The starting design is a 125-residue nanobody that sits against a mostly helical face of its target, a RelE/ParE family toxin from a type II toxin-antitoxin system of Pseudomonadota. Every structure here is a computed model, and every outcome is a prediction drawn from such models rather than a measurement.

Target sequence: MVLTLIKAPQAEADLIDIWLYVAEDQPVNADRLLDQLHEAAHLIAETPKMGVIRPSLGSDIRSFPVGNYILYYRIKSETLELVRVLSASRDVDSLNWWV

Starting nanobody: QVQLQESGGGLVQPGGSLRLSCAASGFTLSRRTMGWFRQAPGKEREFVAASISIINYTNYADSVKGRFTISTDNAKNTVYLQMNSLNSGDTAVYYCAAAWYIRLEAYRPSDYAYWGQGTQVTVSS

Predicted starting complex, target first:
Amino acid sequence: MVLTLIKAPQAEADLIDIWLYVAEDQPVNADRLLDQLHEAAHLIAETPKMGVIRPSLGSDIRSFPVGNYILYYRIKSETLELVRVLSASRDVDSLNWWV
Amino acid sequence: QVQLQESGGGLVQPGGSLRLSCAASGFTLSRRTMGWFRQAPGKEREFVAASISIINYTNYADSVKGRFTISTDNAKNTVYLQMNSLNSGDTAVYYCAAAWYIRLEAYRPSDYAYWGQGTQVTVSS
Repeated sequence: MVLTLIKAPQAEADLIDIWLYVAEDQPVNADRLLDQLHEAAHLIAETPKMGVIRPSLGSDIRSFPVGNYILYYRIKSETLELVRVLSASRDVDSLNWWV
Repeated sequence: QVQLQESGGGLVQPGGSLRLSCAASGFTLSRRTMGWFRQAPGKEREFVAASISIINYTNYADSVKGRFTISTDNAKNTVYLQMNSLNSGDTAVYYCAAAWYIRLEAYRPSDYAYWGQGTQVTVSS
């Protein structure tokens, strides 16, 4: 069963920030990156347990890398909730995940 | 819940003008690519115009450049299409749409997640 993809407000903000950052240089590359991130999120919705469990980040958080970025998500009953999208170089242990 | 509501369609004479409105609810319009499409009977839905408010970006189909203007009122969460110098080729149902995510090149209906119900524009000769 394919889960319904939902983006948390912080994940939507992350995606906008990523797009704006990349688009300063090459808008076509920004579009392609978000296409890639969106496609990966839908793939995860088909096979939700493929990402790595990240217990230290919070309840039911999993991660999945896409290029230089990592999708952070939770599996709920019939939904896949994209929680954050952050650079792979980011120190995620310093972030607040308890929301 | 995301909703888009078009208004402003109607019957107009050739050379006339109309302004279409699309009120958005359930999301912040300025953070997405917003588009206008149209569909004449027996034809595919075609791109008319798009905007990304946060970077002041607009784009138009060649057939409407110089005649149509897309604009936004972020305080009202509303996007507009000002249509001038209308001709019979502009007769169609006009749809407002919101993209899946922010995207500069959003010419295809498949780039858009949410659609309004459409508003009829008829240019009668």

Residues are numbered sequentially along each chain, not by an antibody scheme. In the binder's CDR1 loop, Arg31 rests on target Ile16 and Arg32 forms a salt bridge with target Glu12. In CDR2, Ile55 leans on target Trp19. CDR3 supplies the rest, with Trp100 through Glu105 reaching target Lys7, Trp19, Pro27, Asp31, Leu34, Asp35 and His38. Each round mutates the current lead, which at first is this design.

Problem: Binder Tyr101 lies against target Leu34, Asp35 and His38, hydrogen bonding to Asp35. What happens on changing Tyr101 to Trp?

Solution: The variant ranks lower and is set aside. Trp touches target Lys7, Leu15, Leu34, His38 and Leu82 but loses Asp35. The broader contact apparently does not repay the missing hydrogen bond.

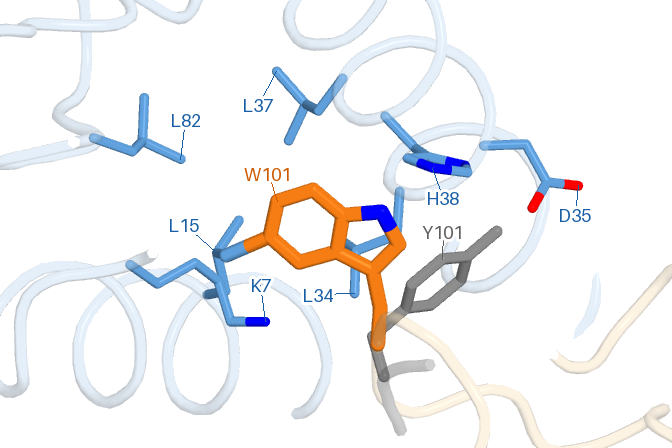
Tyr101 to Trp near target Leu34, Asp35 and His38, with the old side chain gray, the new one orange and target residues blue. In every panel, a dashed line is a polar contact in that particular model; only those that persist from model to model count as bonds in the text.

Problem: Binder Glu105 makes a backbone hydrogen bond to target Asp31. Does shortening Glu105 to Asp matter?

Solution: It is predicted to impair binding greatly, so Glu stays. The backbone bond survives, leaving the contacts with no explanation. Possibly the shorter side chain holds its negative charge nearer that of target Asp31.

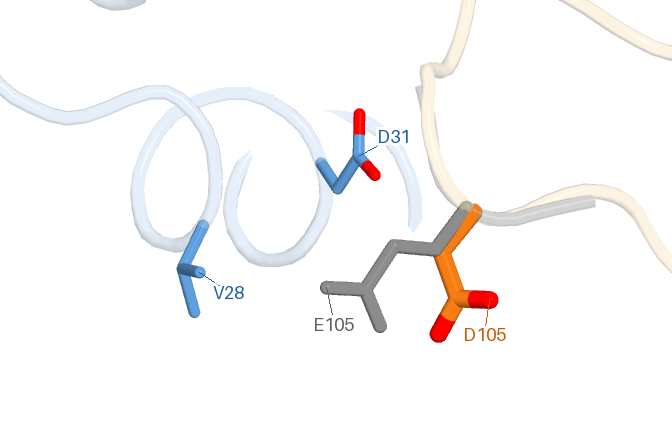
Glu105 to Asp beside target Val28 and Asp31.

Problem: In CDR2, Ile54 only grazes target Ile16 and Leu20. What comes of mutating Ile54 to Met?

Solution: The design ranks about the same, and the current lead stands. Flexible Met settles against target Ile16, but this extra contact seems to be worth little.

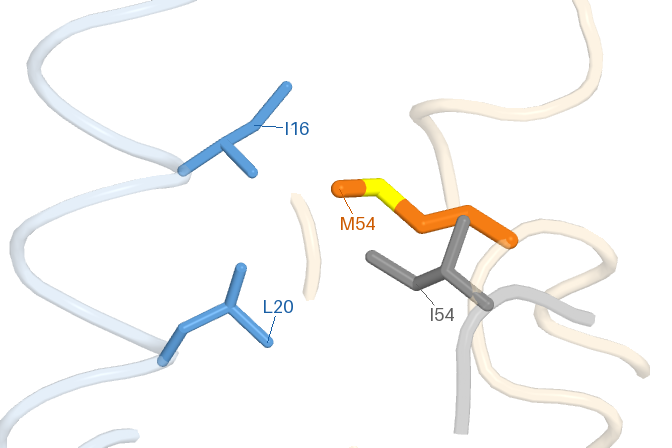
Ile54 to Met with target Ile16 and Leu20.

Problem: In CDR3, Trp100 contacts target His38 and makes a backbone hydrogen bond to target Lys7. How does Trp100 to Glu fare?

Solution: This variant is expected to be a stronger binder and becomes the current lead. Glu keeps the backbone bond and now rests against target His42, hydrogen bonding to it. A carboxylate probably suits this lysine and histidine neighborhood better than a bulky ring does.

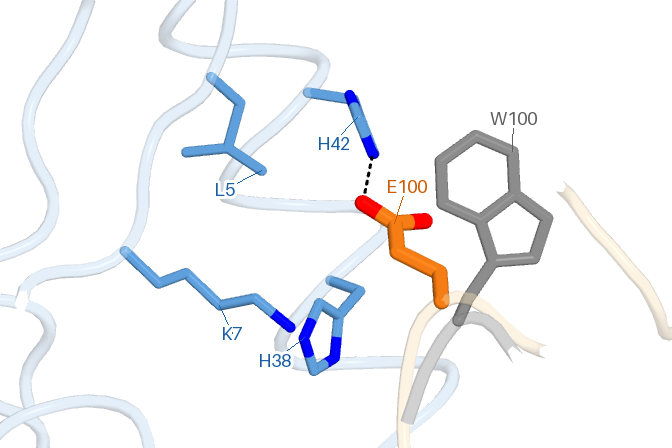
Trp100 to Glu among target Lys7, His38 and His42.

Problem: Binder Ile54 brushes target Ile16, Tyr101 hydrogen bonds to target Asp35, and Arg103 lies along target Asp31 while forming a salt bridge with Asp35. What follows from Ile54 to Glu, Tyr101 to Phe and Arg103 to Lys together?

Solution: The trio ranks far lower and is dropped. The model cannot place it reliably, so its contacts are unknown. Disturbing both partners of target Asp35 is a plausible cause, though no mutation is isolated.

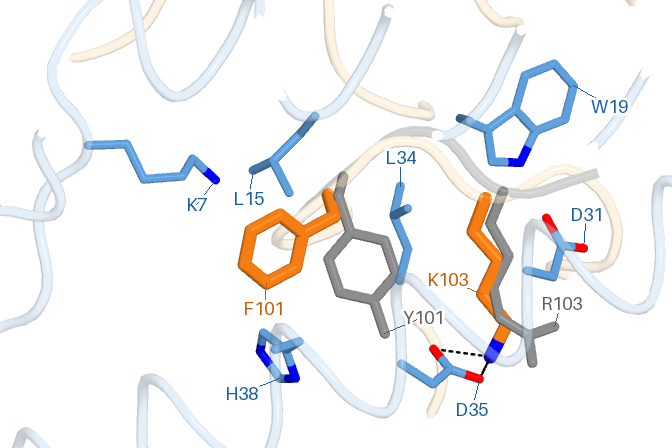
Tyr101 to Phe and Arg103 to Lys near target Asp31, Asp35 and His38.

Problem: Next to Tyr101 and its bond to target Asp35, binder Ile102 touches target Trp19, while Leu104 meets target Pro27 and makes a backbone bond to Asp31. What about Tyr101 to Asn, Ile102 to Trp and Leu104 to Asn?

Solution: A much weaker binder is expected, and none is kept. No dependable pose emerges. Two small polar residues may remove needed nonpolar surface, while Trp may crowd the loop.

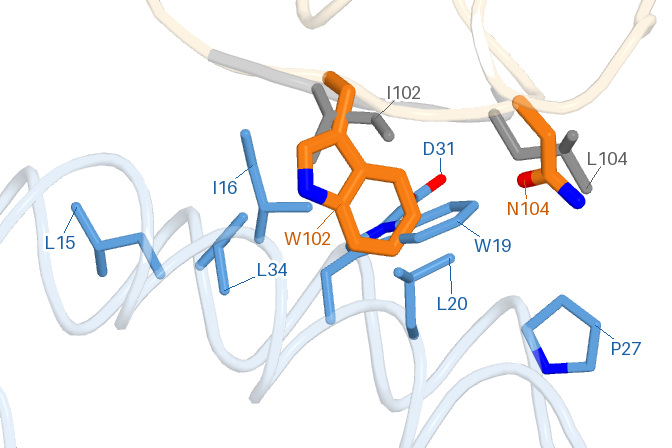
Ile102 to Trp and Leu104 to Asn, overlaid on the earlier pose, near target Trp19 and Pro27.

Problem: Binder Glu100 bonds to target Lys7 and His42, Leu104 touches target Pro27, and both Leu104 and Glu105 make backbone bonds to target Asp31. Where do Glu100 to Asp, Leu104 to His and Glu105 to Arg leave the design?

Solution: It ranks roughly level, so the current lead remains. His104 and Arg105 preserve their predecessors' contacts, but the shorter Asp100 only skims target Lys7. Binder Arg32 loses its salt bridge to target Glu12, along with its closeness to the like-charged Lys7. Gains and losses may cancel.

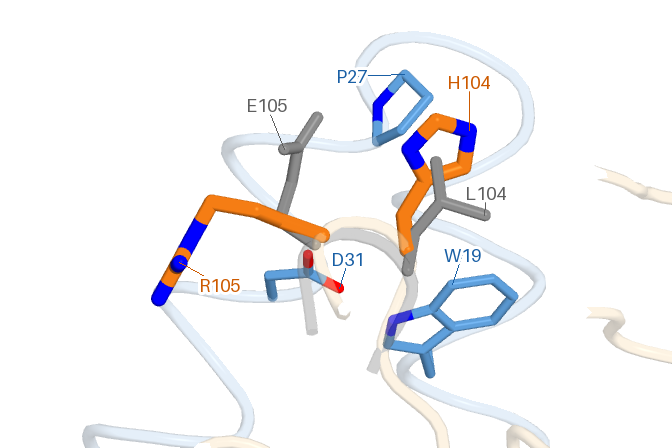
Leu104 to His and Glu105 to Arg by target Trp19, Pro27 and Asp31.

Problem: Binder Arg32 and Arg103 pair with target Glu12 and Asp35 respectively, and Leu104 rests on target Pro27. What is the effect of Arg32 to Phe, Arg103 to Ser and Leu104 to Lys?

Solution: The set is predicted to impair binding severely and is discarded. Its placement is uncertain, but removing both salt bridges to the target's acids is a likely contributor.

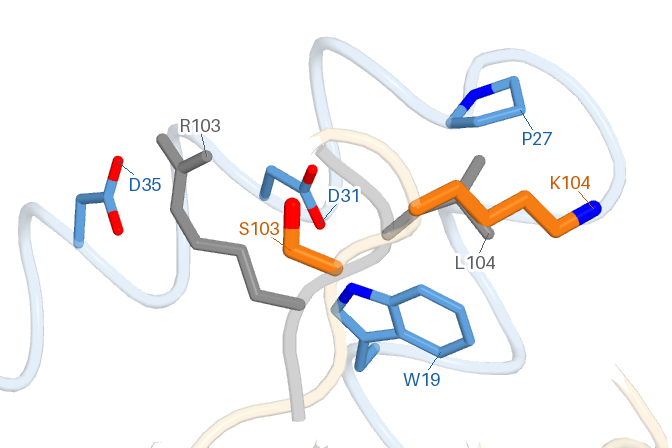
Leu104 to Lys and Arg103 to Ser, superimposed on the earlier pose, with target Pro27, Asp31 and Asp35.

Problem: Binder Ile54 has only a glancing contact with target Ile16. What if we trim Ile54 to Ala?

Solution: Predicted binding is essentially unchanged, and Ile is retained. Ala makes no lasting contact, while binder Ile55 picks up target Leu20 and Ile102 picks up target Ile16. As with Met, position 54 appears to contribute little.

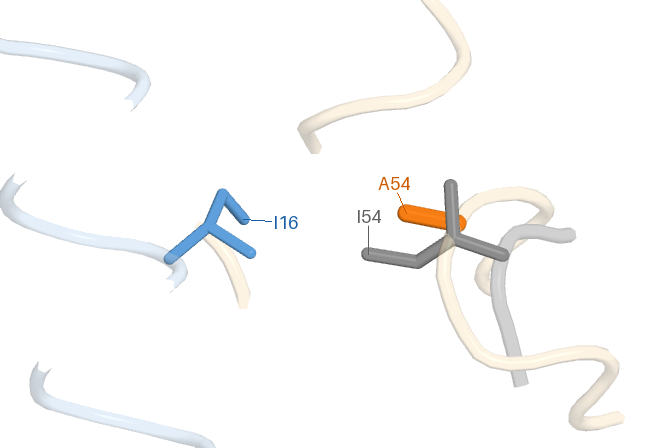
Ile54 to Ala near target Ile16.

Problem: Binder Tyr101 offers a ring to target Leu34 and His38 and a hydrogen bond to Asp35. How does Tyr101 to Met compare?

Solution: It ranks far lower, with no trustworthy pose, and Tyr stays. Met is nonpolar but has neither ring nor hydroxyl. Taken with Trp, this suggests that the site needs tyrosine's particular shape and polar tip.

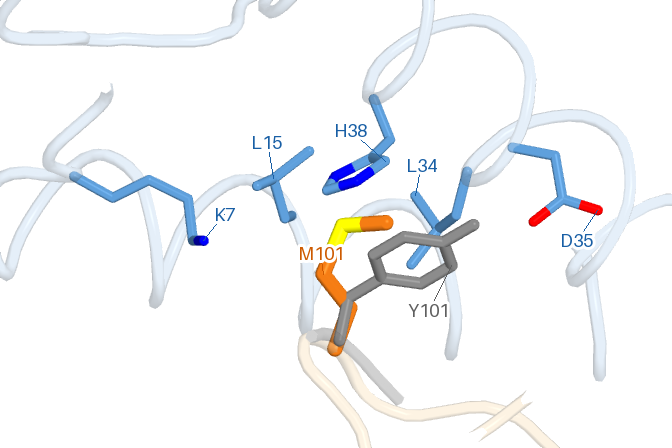
Tyr101 to Met among target Leu34, Asp35 and His38.

Problem: In CDR2, Ile55 presses against target Trp19. What does Ile55 to Ser do?

Solution: The variant is expected to be a far weaker binder and is not kept. Ser hardly reaches target Trp19. Binder Ile52 now contacts that ring and Arg103 gains a salt bridge to target Asp31, but these seemingly cannot replace the nonpolar cover that Ile55 provides.

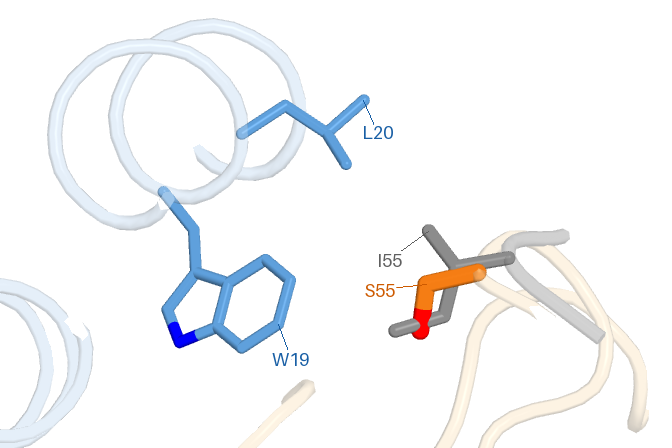
Ile55 to Ser beside target Trp19 and Leu20.

Problem: Binder Arg103 runs past target Asp31 to pair with Asp35. What results from Arg103 to Phe?

Solution: This single mutation is predicted to impair binding sharply, so Arg remains. The model finds no convincing arrangement. An uncharged ring cannot form the salt bridge and is presumably a poor neighbor for two carboxylates.

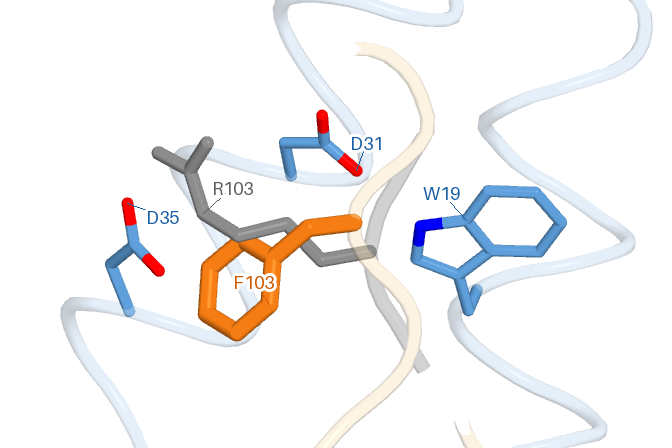
Arg103 to Phe, laid onto the earlier pose, with target Trp19, Asp31 and Asp35.

Problem: Binder Glu100 engages target Lys7 and His42, Tyr101 the target helix around Asp35, and Ile102 target Trp19. How do Glu100 to Ala, Tyr101 to Pro and Ile102 to Val perform?

Solution: Together they rank far lower and are abandoned. Without a reliable pose, we can only infer that losing side-chain hydrogen bonds hurts, and that proline may distort the loop.

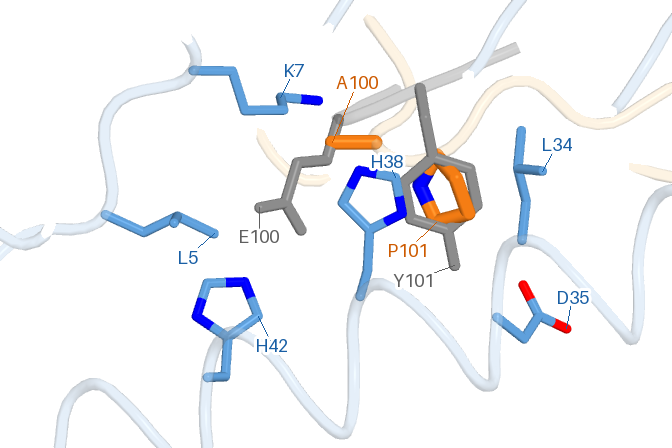
Tyr101 to Pro and Glu100 to Ala, placed on the earlier pose, near target Lys7, Asp35 and His42.

Problem: Binder Ile102, Arg103 and Leu104 meet target Trp19, Asp35 and Pro27 in turn. What should we expect from Ile102 to Leu, Arg103 to Ser and Leu104 to Thr?

Solution: The prediction is a much weaker binder, leaving the current lead in place. The pose is unresolved. Losing the Arg103 salt bridge would fit the Phe result, though the other mutations may share the blame.

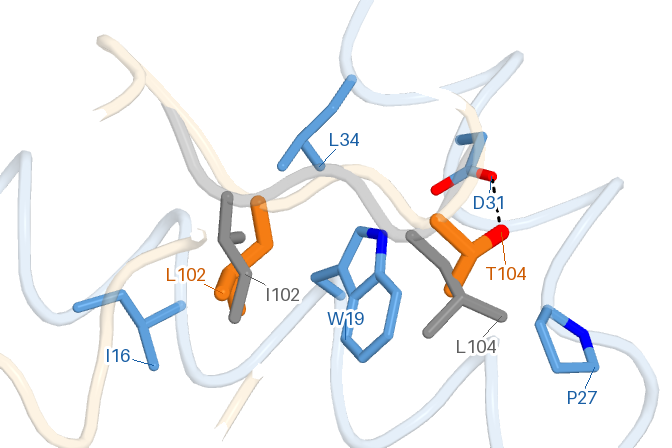
Leu104 to Thr and Ile102 to Leu with target Ile16, Trp19 and Pro27.

Problem: Binder Arg31 touches target Ile16, Tyr101 bonds to target Asp35, and Glu105 has its backbone bond to target Asp31. What happens with Arg31 to His, Tyr101 to Leu and Glu105 to Trp?

Solution: The design ranks far lower and is passed over. His31 still meets target Ile16 and Trp105 adds target Val28, but the nanobody shifts. Leu101 loses target Asp35, and Glu100 lets go of target Lys7 and His42. Perhaps Tyr101 also helps position its neighbor.

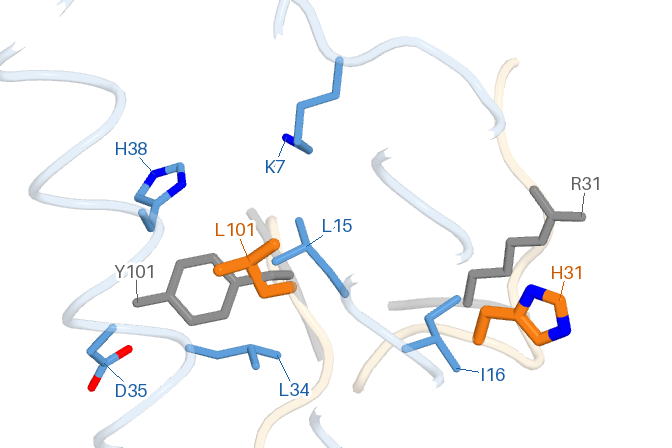
Tyr101 to Leu and Arg31 to His near target Ile16, Leu34, Asp35 and His38.

Problem: In CDR1, Ser30 has no consistent partner and Arg31 rests on target Ile16, while in CDR3 Glu105 makes its backbone bond to target Asp31. What do Ser30 to Arg, Arg31 to Asn and Glu105 to Arg bring?

Solution: They are predicted to improve binding, and all three enter the current lead. Arg30 has no stable contact, Asn31 keeps target Ile16, and Arg105 retains the backbone bond while reaching target Val28. Positive charge near target Asp31 may help, but Arg105 also appeared in a level round and cannot take sole credit.

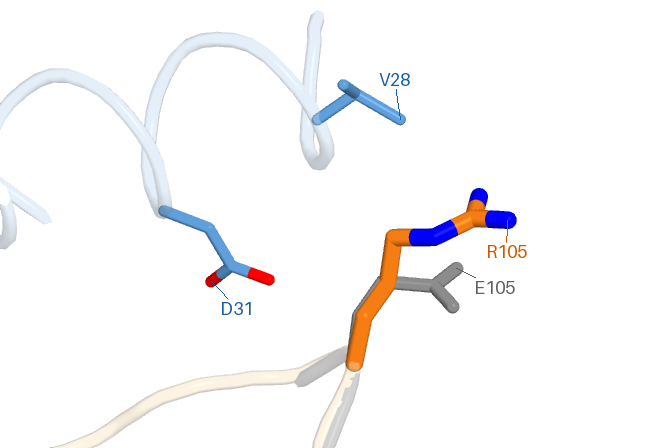
Glu105 to Arg beside target Val28 and Asp31.

Problem: Binder Asn31 contacts target Ile16, Ile55 covers target Trp19, and Tyr101 bonds to target Asp35. How do Asn31 to Pro, Ile55 to Leu and Tyr101 to Phe fare?

Solution: This variant is expected to be a far weaker binder and is dropped. Leu55 keeps target Trp19, and Pro31 just grazes target Glu12. Phe101 spreads to target Lys7, Glu12, Leu15 and Ile16 but leaves Asp35. The binder's Arg32 salt bridge and Glu100 backbone bond also vanish, so added packing again seems a poor trade for polar bonds.

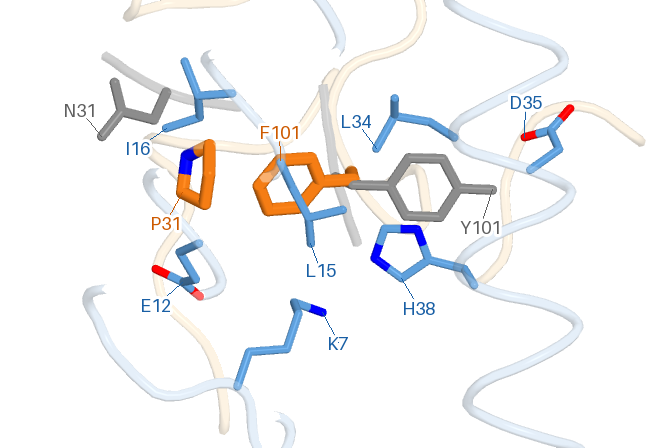
Tyr101 to Phe and Asn31 to Pro among target Lys7, Glu12, Ile16 and Asp35.

The best design overall carries Ser30 to Arg, Arg31 to Asn, Trp100 to Glu and Glu105 to Arg. It ranks far higher than the start, and its interface is modeled with confidence.

Final nanobody: QVQLQESGGGLVQPGGSLRLSCAASGFTLRNRTMGWFRQAPGKEREFVAASISIINYTNYADSVKGRFTISTDNAKNTVYLQMNSLNSGDTAVYYCAAAEYIRLRAYRPSDYAYWGQGTQVTVSS

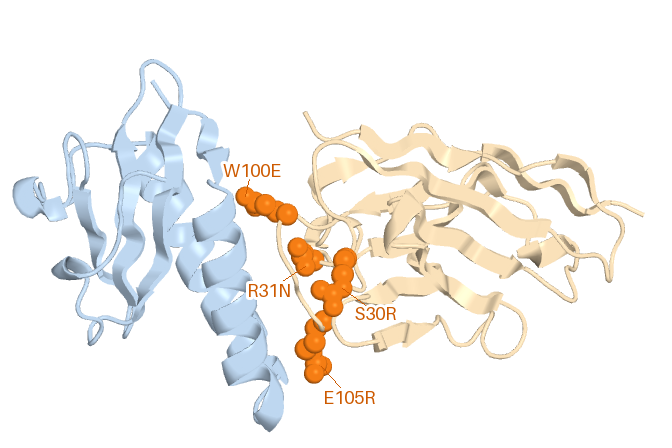
The whole final complex, with the target pale blue, the binder pale orange and side chains that differ from the start as orange spheres.

What, then, does this target want? The predictions favor a CDR3 that serves target Asp35 with both Tyr101 and Arg103, and every variant that replaces either ranks lower. They favor nonpolar cover for target Trp19 from binder Ile55, probably helped by Ile102, which is never mutated alone. At binder position 100 they prefer Glu, long enough to hydrogen bond to target His42.

Binder positions 104 and 105 hold target Asp31 through backbone bonds and allow some variety, with Leu and Arg in the best design. That design also keeps Arg32 paired with target Glu12, while position 54 accepts Met or Ala with little change. The models argue against Asp at binder position 105, a small polar residue at 55, an uncharged one at 103, and extra packing at 101 bought at the cost of its hydrogen bond.